# Substitutions in a minibinder against a Salinibacterium MarR-family regulator

The target is a MarR-family DNA-binding transcriptional regulator from Salinibacterium.

Target sequence: MSDRALAVGRVLEELIEANRMLAGPRVAPFAGLELSRSHLEALFLIAHRDNVTPGLLASSMRITAGAVTQLLAKLREAGLVVATPTPTDSRSITLALTGSGQQELTVFEARAVEQSLPHFEPLTAAELDMLSGLLRRVTRRS

Starting binder sequence: MSEEEKLKKLFEEAMKDFDKKFEEINKMIEENPGDDDLWEKYDELEDAELEVIRIYIRRVRKLRQ

In silico complex, binder last:
Amino acid sequence: MSDRALAVGRVLEELIEANRMLAGPRVAPFAGLELSRSHLEALFLIAHRDNVTPGLLASSMRITAGAVTQLLAKLREAGLVVATPTPTDSRSITLALTGSGQQELTVFEARAVEQSLPHFEPLTAAELDMLSGLLRRVTRRS
Amino acid sequence: MSEEEKLKKLFEEAMKDFDKKFEEINKMIEENPGDDDLWEKYDELEDAELEVIRIYIRRVRKLRQ
Repeated sequence: MSDRALAVGRVLEELIEANRMLAGPRVAPFAGLELSRSHLEALFLIAHRDNVTPGLLASSMRITAGAVTQLLAKLREAGLVVATPTPTDSRSITLALTGSGQQELTVFEARAVEQSLPHFEPLTAAELDMLSGLLRRVTRRS
Repeated sequence: MSEEEKLKKLFEEAMKDFDKKFEEINKMIEENPGDDDLWEKYDELEDAELEVIRIYIRRVRKLRQ
């Protein structure tokens, strides 16, 4: 294995370890609901990506279209998500958080950041900016 | 077969087994609307897969030290 491949392996190990560490307590409810990690991931994707469709959720979350339908049914019933026709193509739908869903996600994320601060204490602000930028390049988001 | 080749083959077999388990759990989710326990089982399966991946990466690195 090349030196580059070994370095990628080290990064992958650290990403998996970081994911396990930061996924920590799953017990805190969202908007008074006990949502699974998969439902929370869907809410996060809808909030933070442009033009999220059910297809994007299926591919991003590695679940079937049928499972996406079930997941979205729960989130829509809870008043957290709405589906609207895509502005450029009325045959497709785009998912968005409701005003209530956005407010609850903001509270949830602020709490998650607060809980994560001690883990990032060894890093400077410049290092945090560099880390987030590097990860964005790997995931190919601008 | 080298130790690394044996390890890779075991890993590939494990990943195929996870693929089957993910197919099965997705089908159960589709067939059982509103069953929150299935989504927790899905989350647990994801965690198990990530742990197997992490162990594989670590063991490959150990073989090369």

All structures and binding effects described here are computed, not measured.

## N26K/P33H

N26K/P33H is predicted to strongly destabilize the complex relative to the template, the best design so far (here the starting binder). In the template, Asn26 in helix 1 hydrogen-bonds to the backbone of target Thr64, and Pro33 in the loop rests against target Gln70. Lysine may be too long to reproduce that bond, but the variant has no reliable pose in which to check.

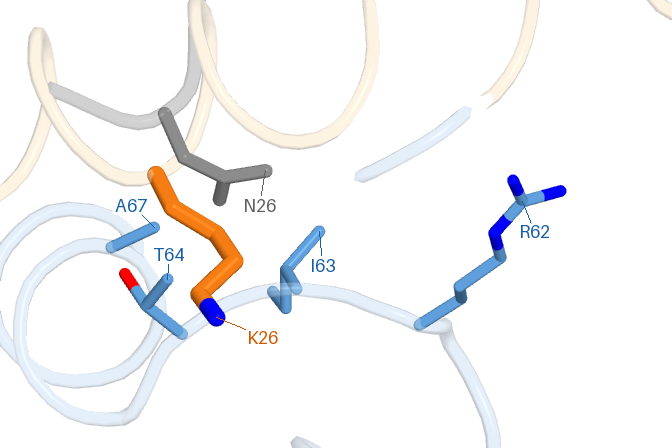
N26K near target Arg62, Ile63, Thr64 and Ala67, overlaid on the template's pose, with the old side chain gray, the new one orange and target residues blue. Here and below, any dashes link polar atoms that lie close in one sampled model; the discussion ignores those that don't recur across predictions.

## I29Y/E46W

With I29Y/E46W, predicted association is heavily disfavored relative to the template. Binder Ile29 lies against target Ala67 and Gln70, while Glu46 in helix 2 forms a salt bridge with target Arg37. Two bulky rings may crowd these sites, although the variant's placement is uncertain.

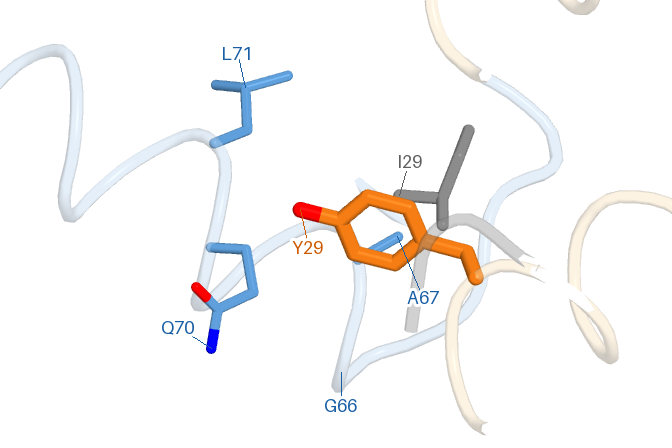
I29Y with target Gly66, Ala67, Gln70 and Leu71.

## E46F/E49I/R54D

After E46F/E49I/R54D, the binder is expected to bind far more loosely. Its Glu46 and Glu49 salt bridges to target Arg37 and Arg62 give way to nonpolar side chains with no lasting contact, and binder Arg61 leaves target Arg10. Asp54 keeps the contact with target Ile16 and gains a salt bridge to Arg20, apparently too little to compensate.

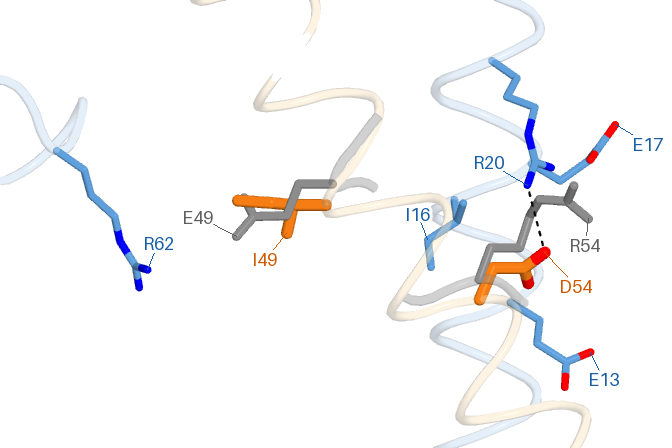
R54D and E49I with target Glu13, Ile16, Glu17, Arg20 and Arg62.

## M15Q/N26L/R54K

Against the template, M15Q/N26L/R54K is predicted to give a much poorer binder. Binder Met15 has no persistent target contact, and lysine retains the charge of Arg54, which lies on target Ile16. Leucine's side chain, however, cannot replace the Asn26 hydrogen bond to target Thr64. That is a plausible cause, unconfirmed without a dependable pose.

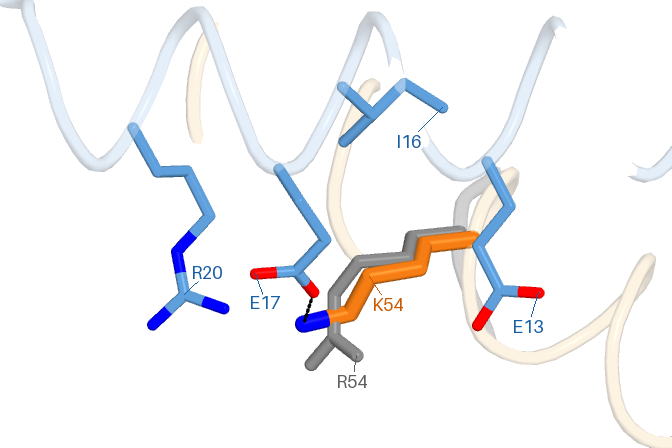
R54K with target Glu13, Ile16, Glu17 and Arg20.

## E30T/W39V

For E30T/W39V, predicted affinity drops sharply. Binder Trp39, in helix 2, spans target Ser38, His39, Ile63, Ala67 and Leu71, and binder Glu30 hydrogen-bonds to target Thr64. No binding mode emerges clearly, but valine would probably leave much of the tryptophan's site empty, and threonine may fall short of the hydrogen-bond partner.

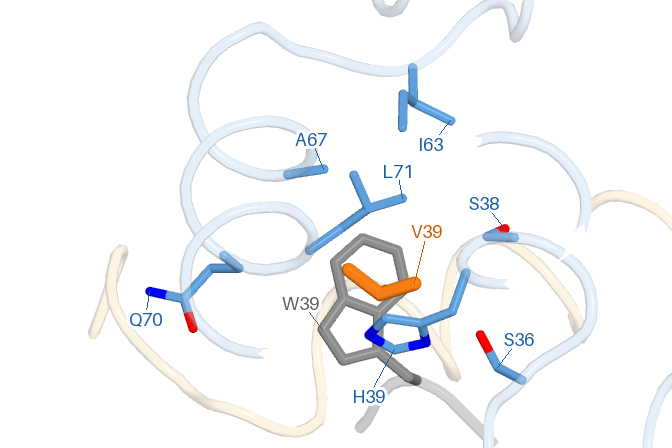
W39V with target Ser36, Ser38, His39, Ile63, Ala67, Gln70 and Leu71.

## F22Y/R64Y

The F22Y/R64Y variant is predicted to bind about as tightly as the template, which is retained. Binder Phe22 only grazes target Arg62, and Tyr22 makes no stable contact. Binder Tyr64 keeps the arginine's contact with target Met1, adds a hydrogen bond to its backbone and reaches Leu6. Binder Arg61 now touches target Gly9 but approaches the like charge of Arg10, possibly offsetting those gains.

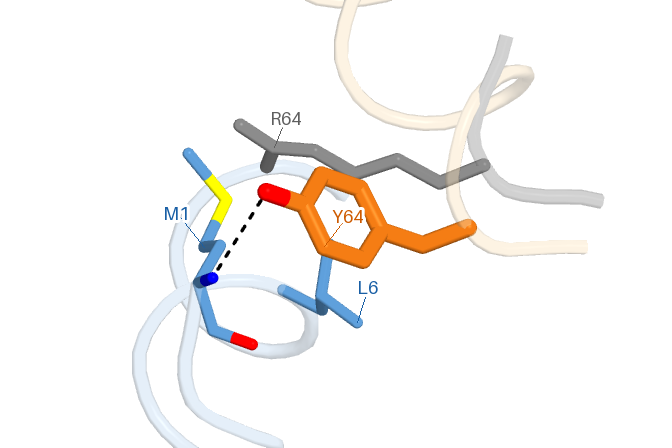
R64Y with target Met1 and Leu6.

## I29K/L50K/R61Y

I29K/L50K/R61Y greatly destabilizes the modelled complex, leaving its geometry unresolved. Lysines replace binder Ile29, against target Ala67, and Leu50, against target Ile16. Charges are likely costly on these nonpolar surfaces. Binder Tyr61 also cannot form the arginine's salt bridge to target Glu13.

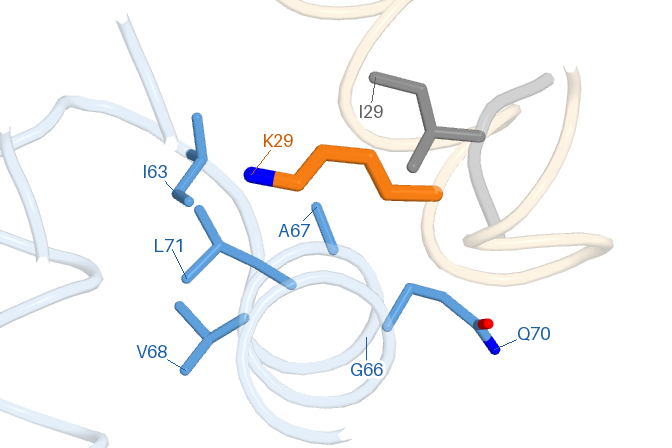
I29K overlaid on the template's pose, with target Ile63, Gly66, Ala67, Val68, Gln70 and Leu71.

## I57Y/R61Q/R64H

With I57Y/R61Q/R64H, predicted association is favored, and this variant becomes the template. Binder Tyr57 covers target Gly9 and Leu12, as isoleucine did. Binder Gln61 stays against target Arg10 but trades the Glu13 salt bridge for a hydrogen bond to the Leu6 backbone. Binder His64 contacts target Leu6, and binder Arg54 gains contact with target Glu13 while nearing the like-charged Arg20.

The new hydrogen bond and the removal of positive charge beside target Arg10 may both help, but no single substitution can be credited.

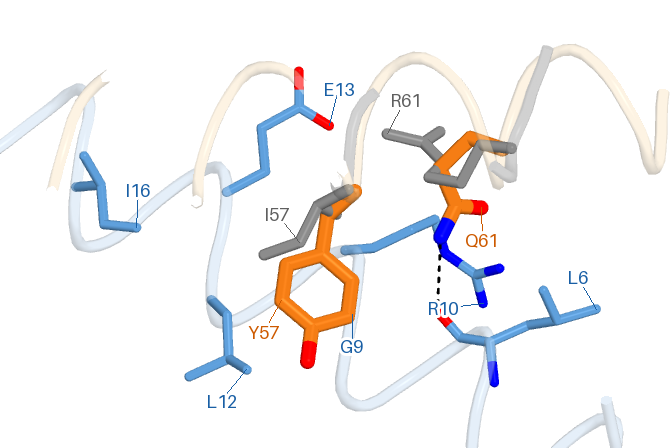
I57Y and R61Q with target Leu6, Gly9, Arg10, Leu12, Glu13 and Ile16.

## Y57N/Q61K

After Y57N/Q61K, the binder is expected to bind more loosely. Its small, polar Asn57 scarcely reaches target Gly9 and Leu12, and Lys61 restores the salt bridge to target Glu13 but loses the bond to the Leu6 backbone. Elsewhere, binder Glu44 and Asp47 engage target Arg26, while binder Asp43 loses a backbone hydrogen bond to target Arg37. The added salt bridges seem not to repay the lost packing and hydrogen bonds.

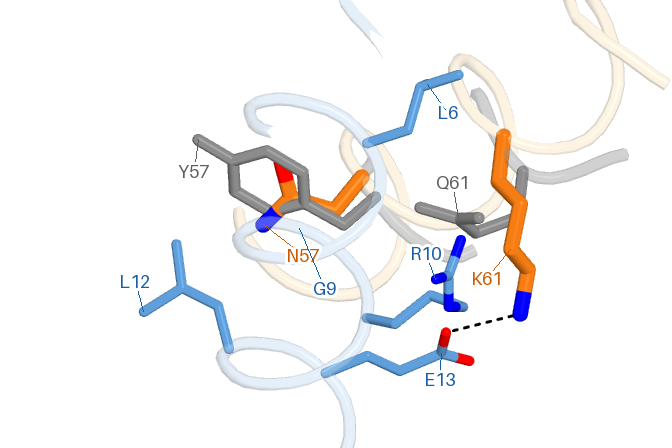
Q61K and Y57N with target Leu6, Gly9, Arg10, Leu12 and Glu13.

## M15L/W39F/Q61E

M15L/W39F/Q61E is predicted to leave a far poorer binder than the template. Binder Met15 lies outside the steady interface, Phe39 offers less surface than tryptophan, and Glu61 lacks the amide that can donate a hydrogen bond to the target Leu6 backbone. With no trustworthy pose, these effects cannot be separated.

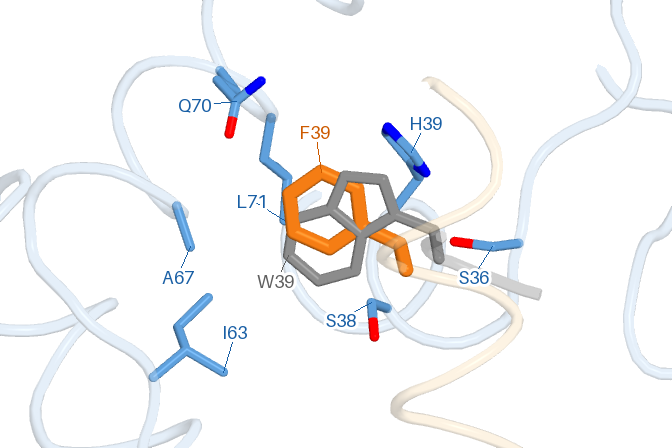
W39F with target Ser36, Ser38, His39, Ile63, Ala67, Gln70 and Leu71.

## W39Q/Y57N

Computed affinity falls steeply with W39Q/Y57N. Smaller polar side chains replace the binder's aromatic rings on target Ile63 and Leu71 and on target Gly9 and Leu12. Asn57 still allowed a defined pose alongside Q61K, whereas this variant has none, suggesting that losing Trp39 contributes heavily.

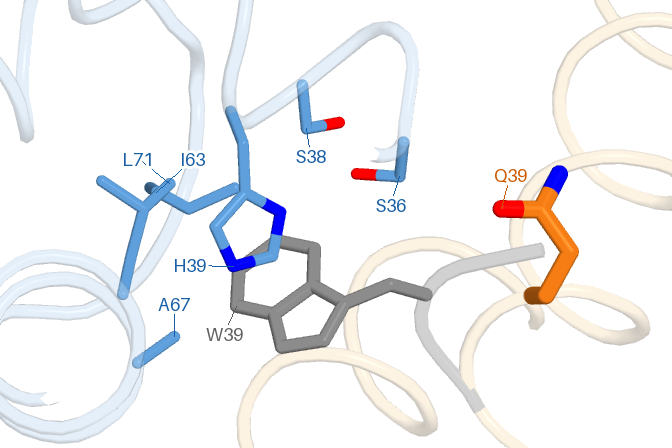
W39Q overlaid on the template's pose, with target Ser36, Ser38, His39, Ile63, Ala67 and Leu71.

## Y57L/R58N

The Y57L/R58N variant is predicted to bind more tightly and becomes the template. Binder Leu57 lies on target Leu12 and Glu13 rather than Gly9 and Leu12. Binder Asn58 keeps the arginine's contact with target Glu13 and adds a hydrogen bond to it, while binder Arg54 withdraws from that residue. A compact nonpolar side chain beside a short hydrogen-bond donor may fit this target helix better, though neither substitution is tested alone.

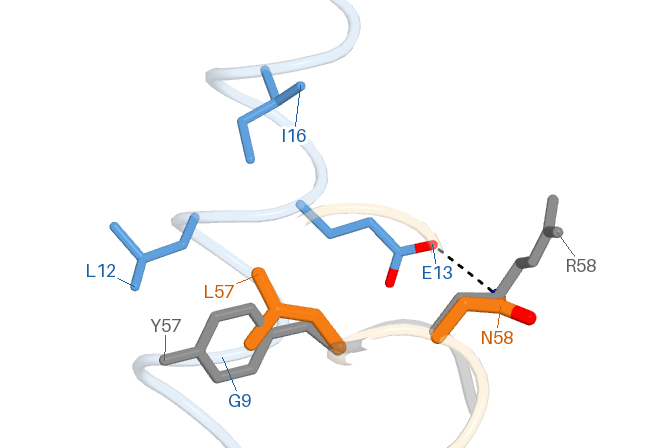
Y57L and R58N with target Gly9, Leu12, Glu13 and Ile16.

## W39F/Y42K/H64R

W39F/Y42K/H64R is predicted to destabilize the complex. Binder Phe39 gains target Gln70 but loses Ile63 and Ala67. Binder Lys42 still touches target Ile63, without the tyrosine's hydrogen bonds to the Met61 and Arg62 backbone, and binder Asn26 loses its bond to target Thr64. The weakened hold on this loop probably outweighs a new hydrogen bond from binder Arg64 to the target Met1 backbone.

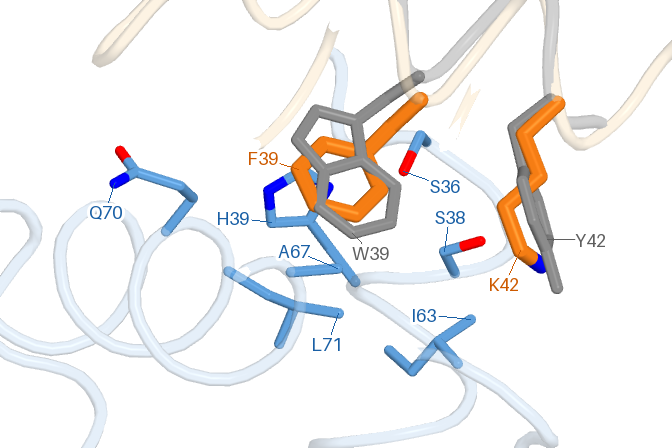
W39F and Y42K with target Ser36, Ser38, His39, Ile63, Ala67, Gln70 and Leu71.

## N26E/W39M/E51R

For N26E/W39M/E51R, modelled association is strongly disfavored, and no pose is well supported. Binder Glu26 lacks asparagine's donor group for bonding to the target Thr64 backbone, and Met39 lacks tryptophan's broad ring. Binder Glu51 forms a salt bridge with target Arg20, which an arginine would be expected to repel.

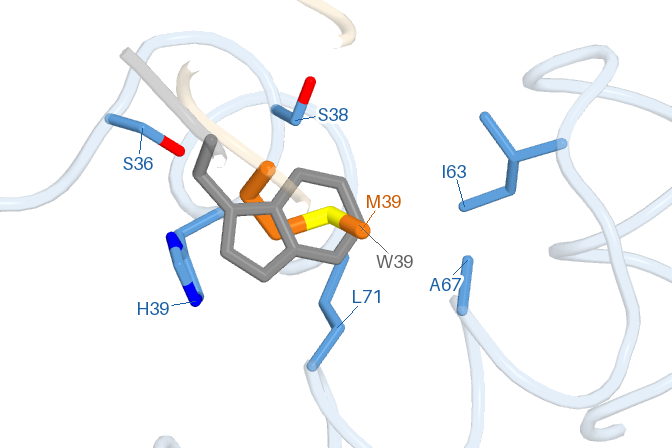
W39M with target Ser36, Ser38, His39, Ile63, Ala67 and Leu71.

## P33G/Y42R/H64R

After P33G/Y42R/H64R, the binder is predicted to bind more loosely. Its Gly33 only brushes target Gln70, and Arg42 keeps the bond to the target Arg62 backbone but loses Met61 and Ile63. Binder Asn26, Trp39 and Glu49 lose, respectively, the hydrogen bond to target Thr64, the packing on Ile63 and the salt bridge to Arg62. Binder Arg64 again bonds to target Met1. The resemblance to the Lys42 variant suggests that Tyr42 helps seat this target loop.

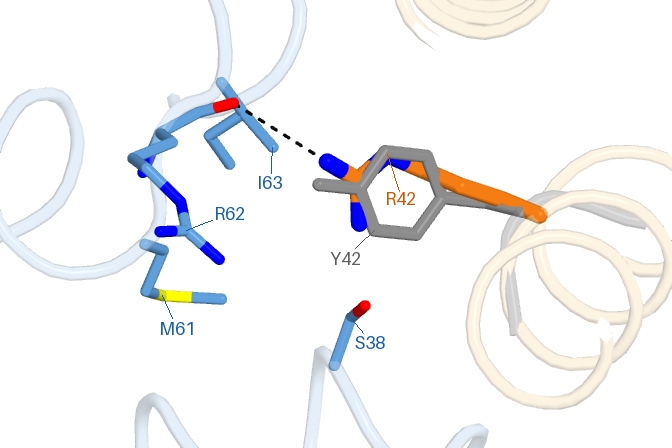
Y42R with target Ser38, Met61, Arg62 and Ile63.

## G34Q/R54F

Against the template, G34Q/R54F gives a poorer predicted binder. Gly34 in the binder's loop is marginally in contact with target Gln70, and Gln34 has no consistent partner. Binder Phe54 removes a like charge near target Arg20 and lies on Ile16 and Glu13, while binder Asn58 loses its packing on Glu13. The contacts do not clearly explain the decline, and the loop may need glycine's flexibility.

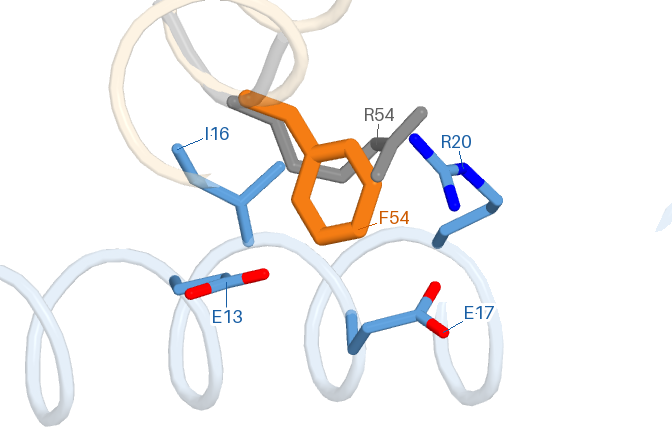
R54F with target Glu13, Ile16, Glu17 and Arg20.

## F22W/P33H

Predicted affinity is much lower with F22W/P33H. In this template, binder Phe22 lies against target Arg62, where tryptophan may be too large. P33H removes the proline resting on target Gln70 and, as with N26K, no convincing pose results. This casts suspicion on His33 without isolating it.

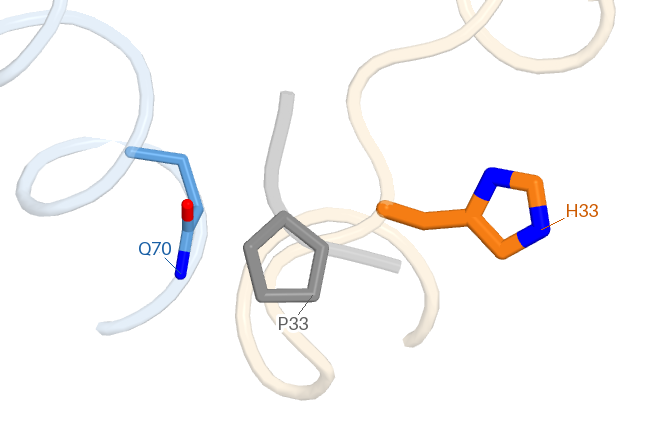
P33H overlaid on the template's pose, with target Gln70.

## E51K/L57Q/Q61N

The E51K/L57Q/Q61N variant is predicted to bind far more loosely than the template. Binder Lys51 reverses the charge facing target Arg20, Gln57 puts a polar group by target Leu12, and Asn61 may be too short to reach the target Leu6 backbone. These reasons are tentative because the pose is undetermined.

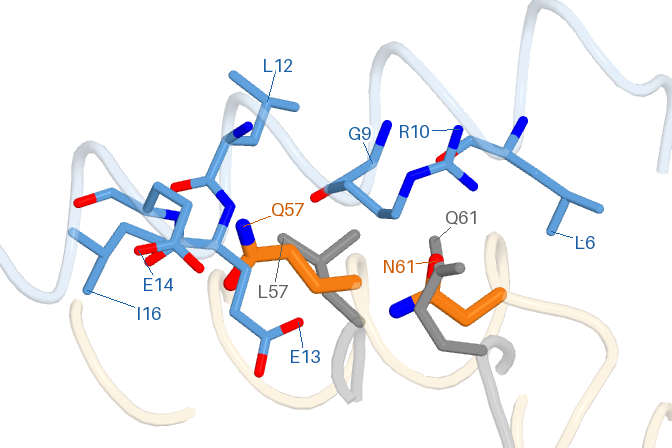
L57Q and Q61N overlaid on the template's pose, with target Leu6, Gly9, Arg10, Leu12, Glu13, Glu14 and Ile16.

## Y42W/E51N

Y42W/E51N severely destabilizes the computed complex, which has no dependable pose. Binder Trp42 is aromatic but lacks the hydroxyl that presumably bonds to the target Met61 and Arg62 backbone. Neutral Asn51 on the binder cannot maintain the salt bridge to target Arg20. Either loss could contribute.

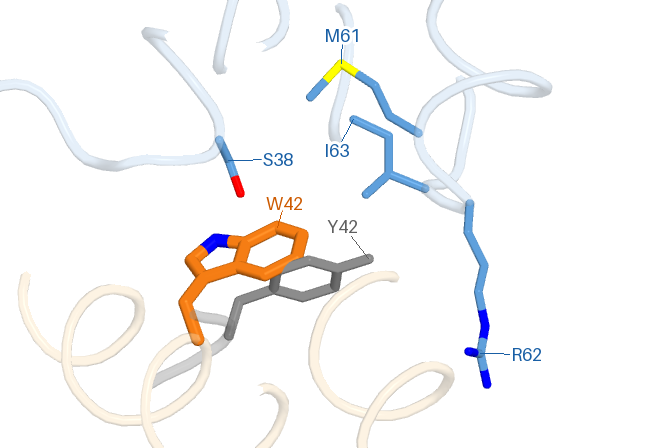
Y42W overlaid on the template's pose, with target Ser38, Met61, Arg62 and Ile63.

## Final design

The best design carries I57L/R58N/R61Q/R64H, accumulated through I57Y/R61Q/R64H and Y57L/R58N. It is predicted to bind far better than the starting binder, with a confidently modelled interface.

Final binder sequence: MSEEEKLKKLFEEAMKDFDKKFEEINKMIEENPGDDDLWEKYDELEDAELEVIRIYLNRVQKLHQ

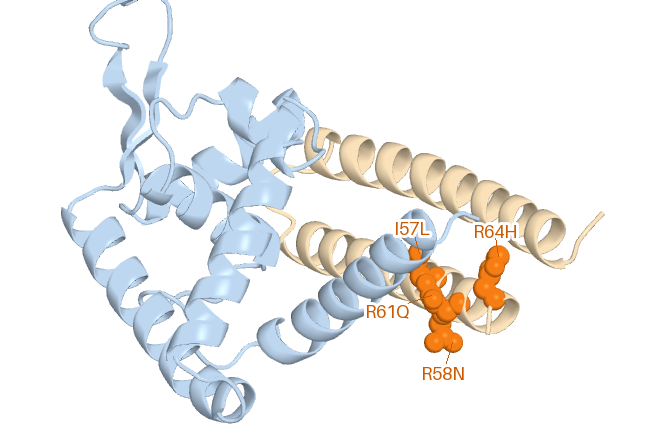
The final complex, with the target pale blue, the binder pale orange and side chains that differ from the start as orange spheres.

## What the predictions favor against this target

Around the target's Arg62–Thr64 loop and neighboring helices, the predictions favor a broad aromatic ring at binder position 39, specifically tryptophan, and backbone hydrogen bonds from binder Tyr42 and Asn26. Binder Ile29, Glu30 and Pro33 complete this patch. Every variant altering one of these residues fares worse, though always with other substitutions present.

The target's arginines favor acidic partners: binder Asp19 and Glu49 for Arg62, Asp47 for Arg37, and Glu51 for Arg20. Binder Asp36 similarly pairs with target Lys74.

Along the target's N-terminal helix, where the predicted gains arise, the favored arrangement places nonpolar binder Leu50, Ile53 and Leu57 over target Ile16 and Leu12. Neutral amides, binder Asn58 and Gln61, bond to target Glu13 and the Leu6 backbone. Binder position 64, histidine in the final design, appears more permissive.

The predictions argue against shrinking binder Trp39, replacing Tyr42, putting polar or charged side chains at binder positions 29, 50 or 57, removing acids that face target arginines, and giving up packing or backbone hydrogen bonds for an extra salt bridge.